Tuning a nanobody against a DUF3592 domain protein from Thermomonas

The chemical problem at this site was how to cover hydrophobic side chains while accommodating the charged groups right beside them. The target, a DUF3592 domain-containing protein from Thermomonas, presented a surface made mostly of strands, with isoleucines and alanines lying among acidic and basic residues. Shielding nonpolar surface from water is generally favorable, but stripping water from a charge is costly unless a partner takes its place.

Target sequence: MLSWIRKWLYALAMLGGLIIAAWWAMQQTSSYTRLEALIQRHPVVADEVGQVSSIRLPFFGYGVDVTDGRMDPNFRVRVVGSKGEGVVRADFVDGAIADAILITPGGHAIPLVIPR

Starting nanobody: DVQLVESGGGLVQPGGSLRLSCAASGRTFSNDPVGWFRQAPGKAREFVVAIIKGFPIEDAVSLEGRFTISRDNAKNTVYLQINSLRPEDTAVYYCASSRSPYYFKYGDSGSYDYWGQGTLVTVSS

Folding the sequences together gives this model.
Amino acid sequence: MLSWIRKWLYALAMLGGLIIAAWWAMQQTSSYTRLEALIQRHPVVADEVGQVSSIRLPFFGYGVDVTDGRMDPNFRVRVVGSKGEGVVRADFVDGAIADAILITPGGHAIPLVIPR
Amino acid sequence: DVQLVESGGGLVQPGGSLRLSCAASGRTFSNDPVGWFRQAPGKAREFVVAIIKGFPIEDAVSLEGRFTISRDNAKNTVYLQINSLRPEDTAVYYCASSRSPYYFKYGDSGSYDYWGQGTLVTVSS
Repeated sequence: MLSWIRKWLYALAMLGGLIIAAWWAMQQTSSYTRLEALIQRHPVVADEVGQVSSIRLPFFGYGVDVTDGRMDPNFRVRVVGSKGEGVVRADFVDGAIADAILITPGGHAIPLVIPR
Repeated sequence: DVQLVESGGGLVQPGGSLRLSCAASGRTFSNDPVGWFRQAPGKAREFVVAIIKGFPIEDAVSLEGRFTISRDNAKNTVYLQINSLRPEDTAVYYCASSRSPYYFKYGDSGSYDYWGQGTLVTVSS
């Protein structure tokens, strides 16, 4: 009985480790870095959340769409600023941000114009 | 300038599934925000789910991921897939759309300009 419980604990620990590793790896991608740069400099984000102090990716705040051998990530990130907290959602196509929206804590959705 | 017609409602057993349709005519609403609301007898109308620029937005706490919105632009139609139906899901379901305003409060029925007549979903007990 005790050995069965220990095996379940090891399985849960391994699953947790894989989730953390994947979460960490997604934050190292050029796509995520580009999204962070957009958030830091976008005037609508600055107007709604103020000066950005942190950008956090939840453990399941990302996905990957595979189309014709191309991997297109999507992200849901929490943005904390001096005026409050918001959520930015973004889809990538072929290495570039295709669409993005800002969701405010007041329940407003604001499309983000993606600069060139 | 758009007319919305909901369909797909009916009587279903608990645990069943149903797909509601919201067909638009008069113009293409492929870029417009679309939301689903519901109103149970004797209750206020409540927000269910919306799709904004291809992003589904759901109140996950109250709905437990059982409601999935999708859009078929070729048919100018938005769908609401309801899974694991429960008796408390019994309501008239409304489809609504808005011309894509810059600052849009997706959970507020007052933010939507065009409404369908609704389709009744009844889940037997």

Nothing was tested at the bench, so all structures and outcomes here were computed predictions. Residues are numbered sequentially along each chain, without an antibody numbering scheme.

The starting nanobody used two loops. In CDR2, Lys53 formed a salt bridge with target Asp99, Phe55 lay across target residues 89 to 91 and 99 to 101, and the backbone of Pro56 hydrogen-bonded to target Arg89. In CDR3, Tyr102 through Tyr106 ran along the target stretch from Gly107 to Ile110, with backbone hydrogen bonds from Phe104 to target Ala109 and from Tyr106 to target Gly107. Each design was made from the running best and compared with it.

1. P56D, in CDR2, ranked worse than the starting nanobody. Proline had made a backbone hydrogen bond to target Arg89, and an aspartate might seem a natural partner for that arginine. The variant could not be placed reliably on the target, however, so there were no new contacts to explain the result. The start remained the running best.

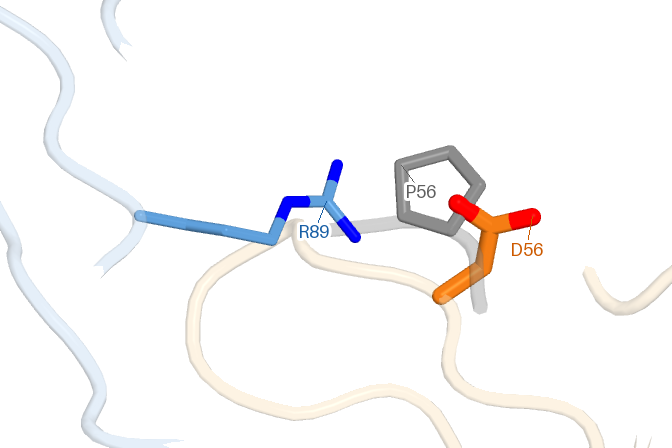
P56D beside target Arg89, with the old side chain in gray, the new one in orange and the target in blue. Each close-up shows one of several predicted models, with close polar atoms joined by dashes; the text goes by what most predictions agree on, which may be fewer bonds.

2. K53R+P56D ranked better and became the running best. Arg53 kept the lysine's salt bridge to target Asp99 and its contact with target Pro111, while Asp56 retained the backbone hydrogen bond to target Arg89 and added a salt bridge to it. Since P56D alone had lost ground, arginine made the difference in this background. Its broad guanidinium group may have held the loop more firmly, though K53R was never tried alone.

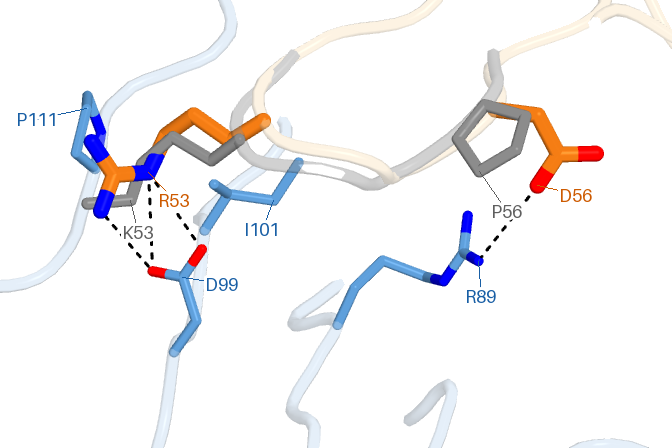
K53R+P56D with target Arg89, Asp99, Ile101 and Pro111.

3. With Y103R+S111E, both in CDR3, the nanobody ranked better, and the pair was carried forward. Tyr103 had rested against target His108 and Ile110. Arginine preserved both contacts, gained a hydrogen bond to His108 and formed a salt bridge with Glu48 on a target helix. A long stem ending in a positive charge plausibly suited this mixed patch. Binder position 111 had no lasting target contact before or after, making Arg103 the likelier contributor, although the two were not separated.

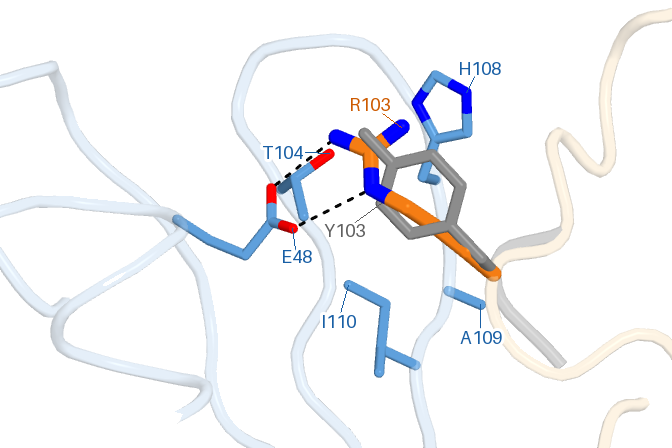
Y103R with target Glu48, Thr104, His108, Ala109 and Ile110.

4. D56M+Y106M ranked worse and was dropped. Met56 kept the backbone hydrogen bond to target Arg89 but could not form the salt bridge. In CDR3, Tyr106 had covered target Ile103, Gly107 and His108, whereas methionine touched only Ala109. Binder Ile52 also lost contact with target Ala109, and binder Arg103 lost its hydrogen bond to target His108. Removing the broad ring may have loosened the surrounding interface, but either replacement could have contributed.

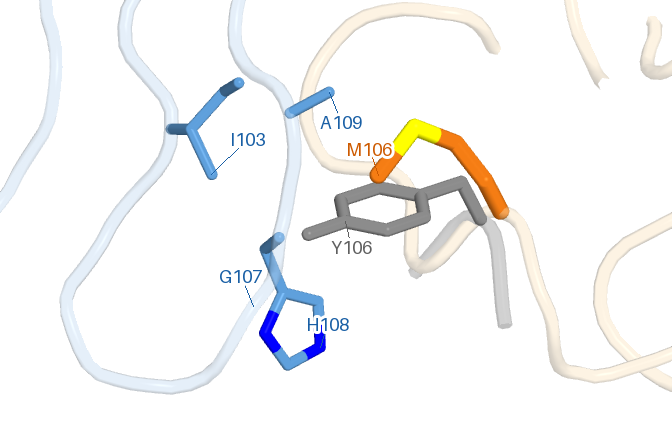
Y106M with target Ile103, Gly107, His108 and Ala109.

5. P101V left the ranking about where it was. Neither proline nor valine at this CDR3 position engaged the target consistently, and the result suggested that the loop did not depend on proline's rigidity here. The running best kept Pro101.

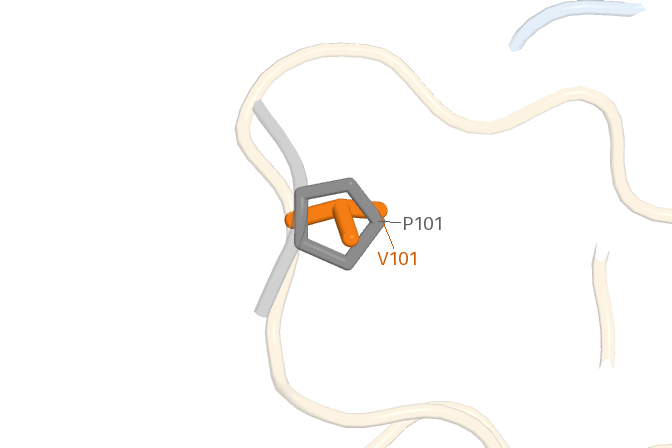
P101V, with no target residue near enough to be drawn.

6. Y102E+R103P ranked far worse. Glu102 still touched target Pro111, as the tyrosine had in the running best. Pro103 kept only the contact with target Ile110, giving up the salt bridge to Glu48 and all interaction with His108. Those losses offered the most direct explanation, and proline may also have strained the CDR3 backbone, but a cost from the new charge at 102 could not be excluded. Neither replacement was kept.

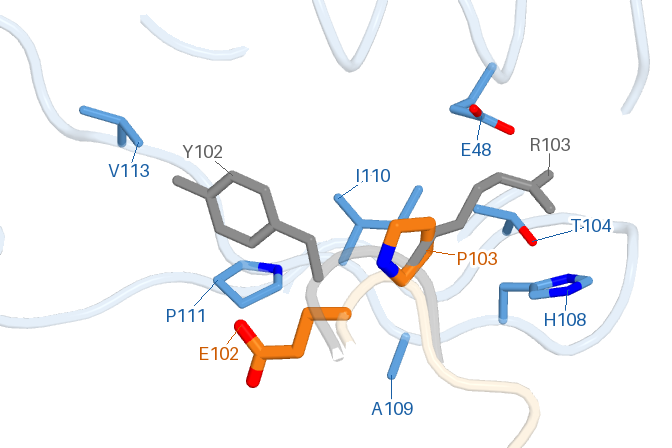
Y102E+R103P with target Glu48, His108, Ile110, Pro111 and nearby residues.

7. The design carrying F55W+R103K ranked far worse and was discarded. Trp55 still lay against target Arg89, Ala90, Asp91 and Ile101, but lacked phenylalanine's contacts with Asp99 and Ala100. Lys103 preserved the salt bridge to target Glu48 and the packing against His108 and Ile110, without the hydrogen bond to His108. The larger ring may have fitted poorly, or lysine may have been unable to serve both polar partners at once, or both.

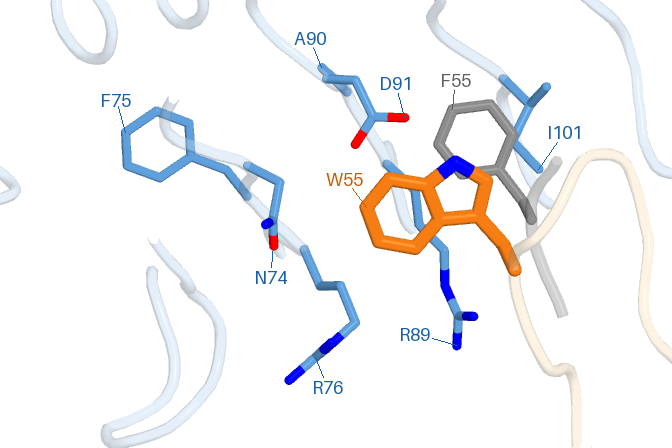
F55W with target Arg89, Ala90, Asp91, Ile101 and nearby residues.

8. F55Y+F104Y added a hydroxyl to each of two rings and ranked far worse. Tyr55 gained hydrogen bonds to target Asp91 and the backbone of Asp99, but lost contact with Ala90 and Ala100. Tyr104 kept its backbone pairing with target Ala109 and now leaned on that residue, while binder Ile52 no longer did. One reading was that the new hydrogen bonds failed to repay the cost of desolvation and lost nonpolar contact. Both phenylalanines stayed.

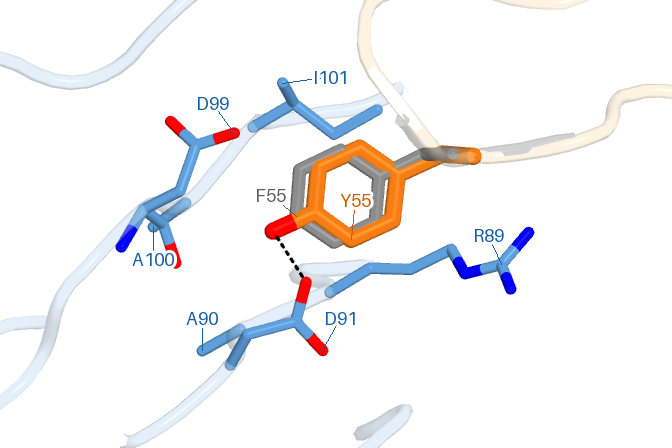
F55Y with target Arg89, Ala90, Asp91, Asp99, Ala100 and Ile101.

9. S100N ranked about level with the running best. It exchanged one small polar CDR3 side chain for another, and neither held a steady contact with the target, which fitted the lack of change. Ser100 was retained.

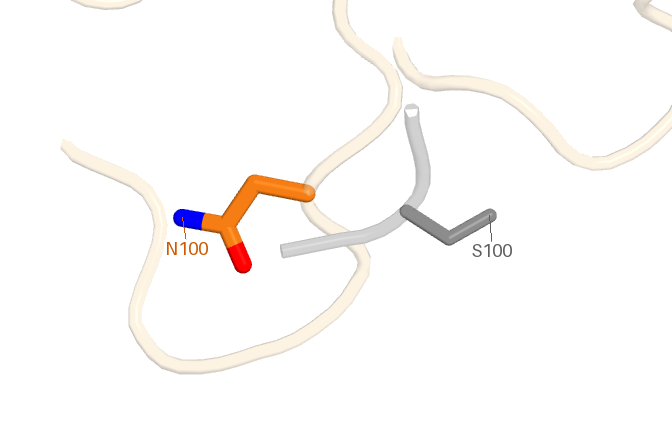
S100N, with no target residue close enough to show.

10. D56T also ranked about the same, so Asp56 stayed. Threonine kept the backbone hydrogen bond to target Arg89 and gave up the salt bridge at no evident cost. This implied that the charge pair contributed little, as is often true when water competes for both charges. It also shifted suspicion in design 4 toward Y106M, although methionine at 56 need not have behaved like threonine.

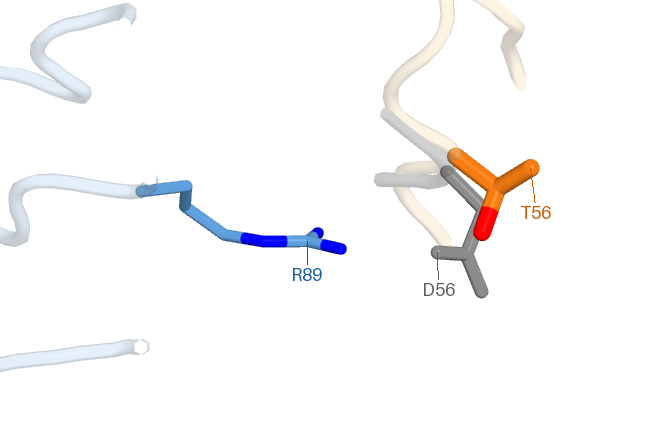
D56T beside target Arg89.

11. R103Y+K105P ranked far worse and was set aside. Arg103 had engaged target Glu48, His108 and Ile110, and Lys105 had rested on His108, but the variant gave no trustworthy arrangement for comparison. Tyrosine at 103 had been compatible with a modelled interface earlier, which cast suspicion on proline. It may have distorted the backbone next to the pairing of binder Phe104 with target Ala109, on top of any cost of losing arginine.

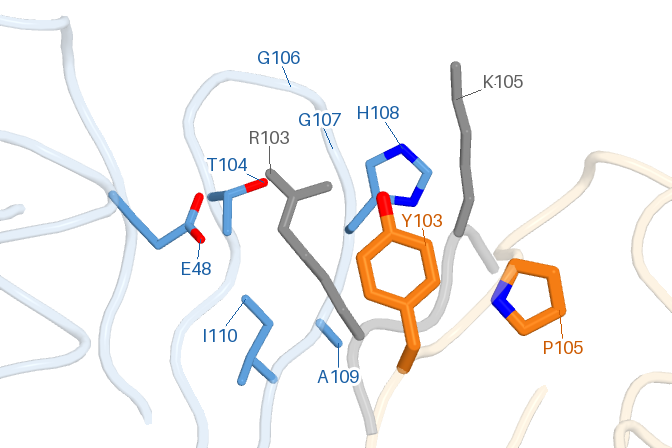
R103Y+K105P with target Glu48, Thr104 and Gly106 through Ile110.

12. After F55L+K105L, the design ranked far worse, and the running best stood. Leu55 reached most of phenylalanine's partners but missed target Ala90, and neighboring binder Asp56 lost its backbone hydrogen bond to target Arg89. Leu105 kept the contact with target His108 and added Gly107. A branched side chain may have supported CDR2 less well than a flat ring, though removing the charge at 105 could also have mattered.

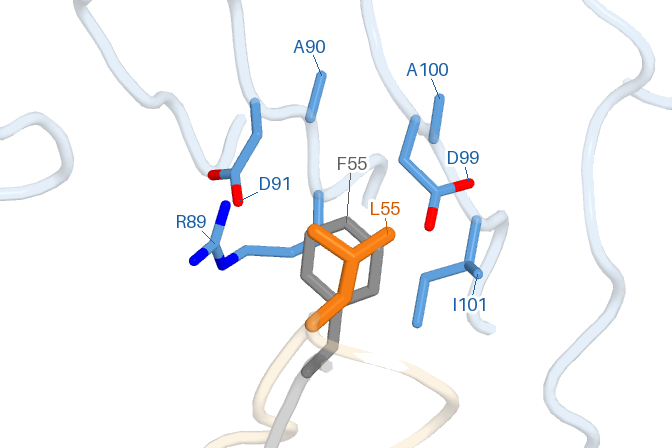
F55L with target Arg89, Ala90, Asp91, Asp99, Ala100 and Ile101.

13. Y102F+Y106M ranked far worse, so both tyrosines remained. Tyr102 had touched target Pro111, and Tyr106 had covered target Ile103, Gly107 and His108. The variant's placement was too uncertain for contacts to explain the drop. Y106M had now appeared in two losing designs, consistent with a need for its ring, but the hydroxyl at 102 might have counted too.

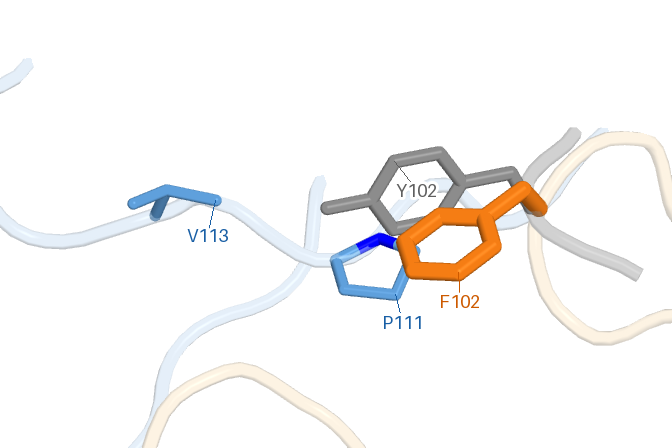
Y102F laid onto the earlier design's pose, with target Pro111 and Val113.

14. R53G+Y102E ranked worse and was not kept. Glycine at 53 gave up both the salt bridge to target Asp99 and the contact with Pro111. Glu102 only grazed target Ala109, Ile110 and Pro111, where tyrosine had rested against Pro111. Both loops thus lost some hold on the same part of the target, a plausible cause that could not be divided between the replacements.

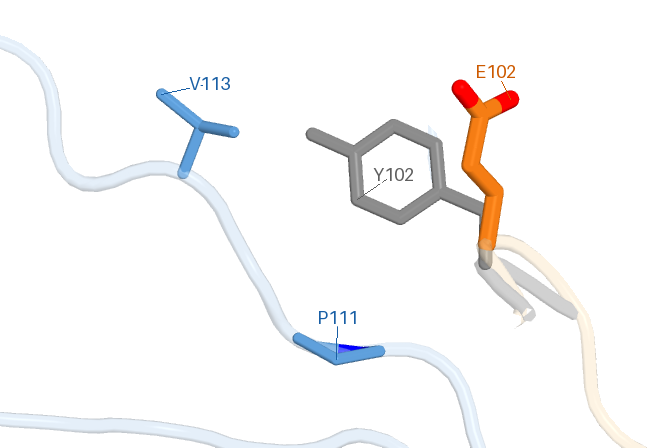
Y102E with target Pro111 and Val113.

15. E58N, in CDR2, ranked better and became the running best. Neither glutamate nor asparagine made a persistent target contact, so the contacts did not explain the gain. Removing a negative charge might have altered the loop's shape or eased longer-range repulsion from the target's acidic residues, but that remained conjecture.

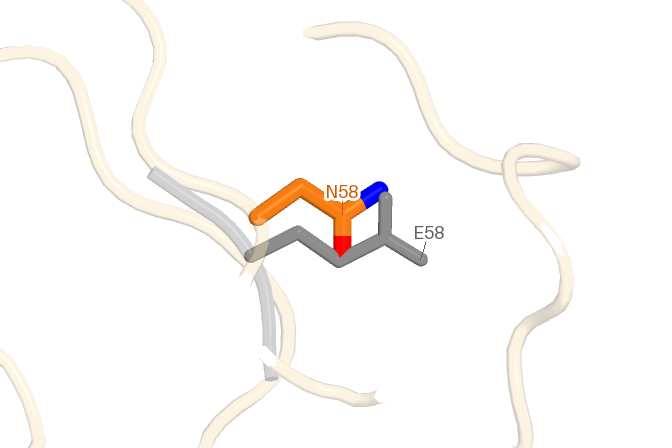
E58N, with no target residue within drawing range.

Design 15 was the best overall. It carried K53R+P56D+E58N+Y103R+S111E, ranked far better than the start and had a confidently predicted interface.

Final nanobody: DVQLVESGGGLVQPGGSLRLSCAASGRTFSNDPVGWFRQAPGKAREFVVAIIRGFDINDAVSLEGRFTISRDNAKNTVYLQINSLRPEDTAVYYCASSRSPYRFKYGDSGEYDYWGQGTLVTVSS

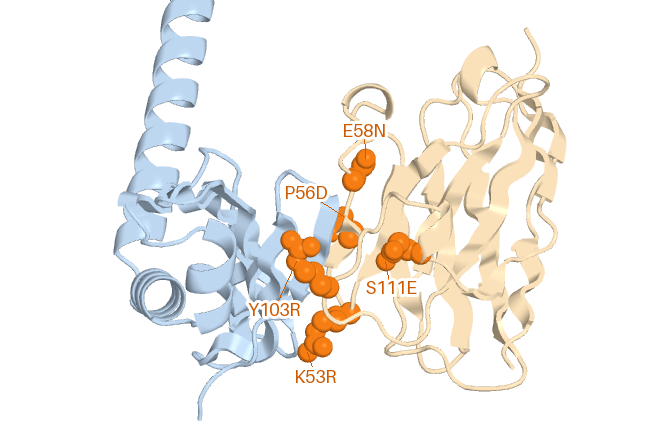
The whole final complex, with the target in pale blue, the binder in pale orange and the side chains that differ from the start as orange spheres.

For this target, the predictions favored aromatic packing supported by arginines facing the acidic residues. In CDR2, that meant Arg53 against target Asp99 and Pro111, and a plain phenylalanine at 55 over the patch around target Ala90 and Ala100. Position 56 held target Arg89 through its backbone and accepted aspartate or threonine alongside Arg53, while asparagine was preferred to glutamate at 58. Binder Ile52 and Ile57 added nonpolar contact with target Ala109 and Ile103, respectively.

In CDR3, the predictions favored Arg103 spanning target Glu48, His108 and Ile110, with the backbones of Phe104 and Tyr106 paired to target Ala109 and Gly107. Tyr106 also covered target Ile103, Lys105 lay on target His108, and Tyr102 sat against target Ile110 or Pro111. Binder positions 100 and 101 were indifferent to the replacements tried. The changes to avoid were resizing or hydroxylating Phe55, putting proline at 103 or 105, stripping the side chain from 53, and giving up the tyrosines at 102 and 106. Each of those warnings came from paired replacements, so they marked likely sensitivities without fixing the cost of any single change.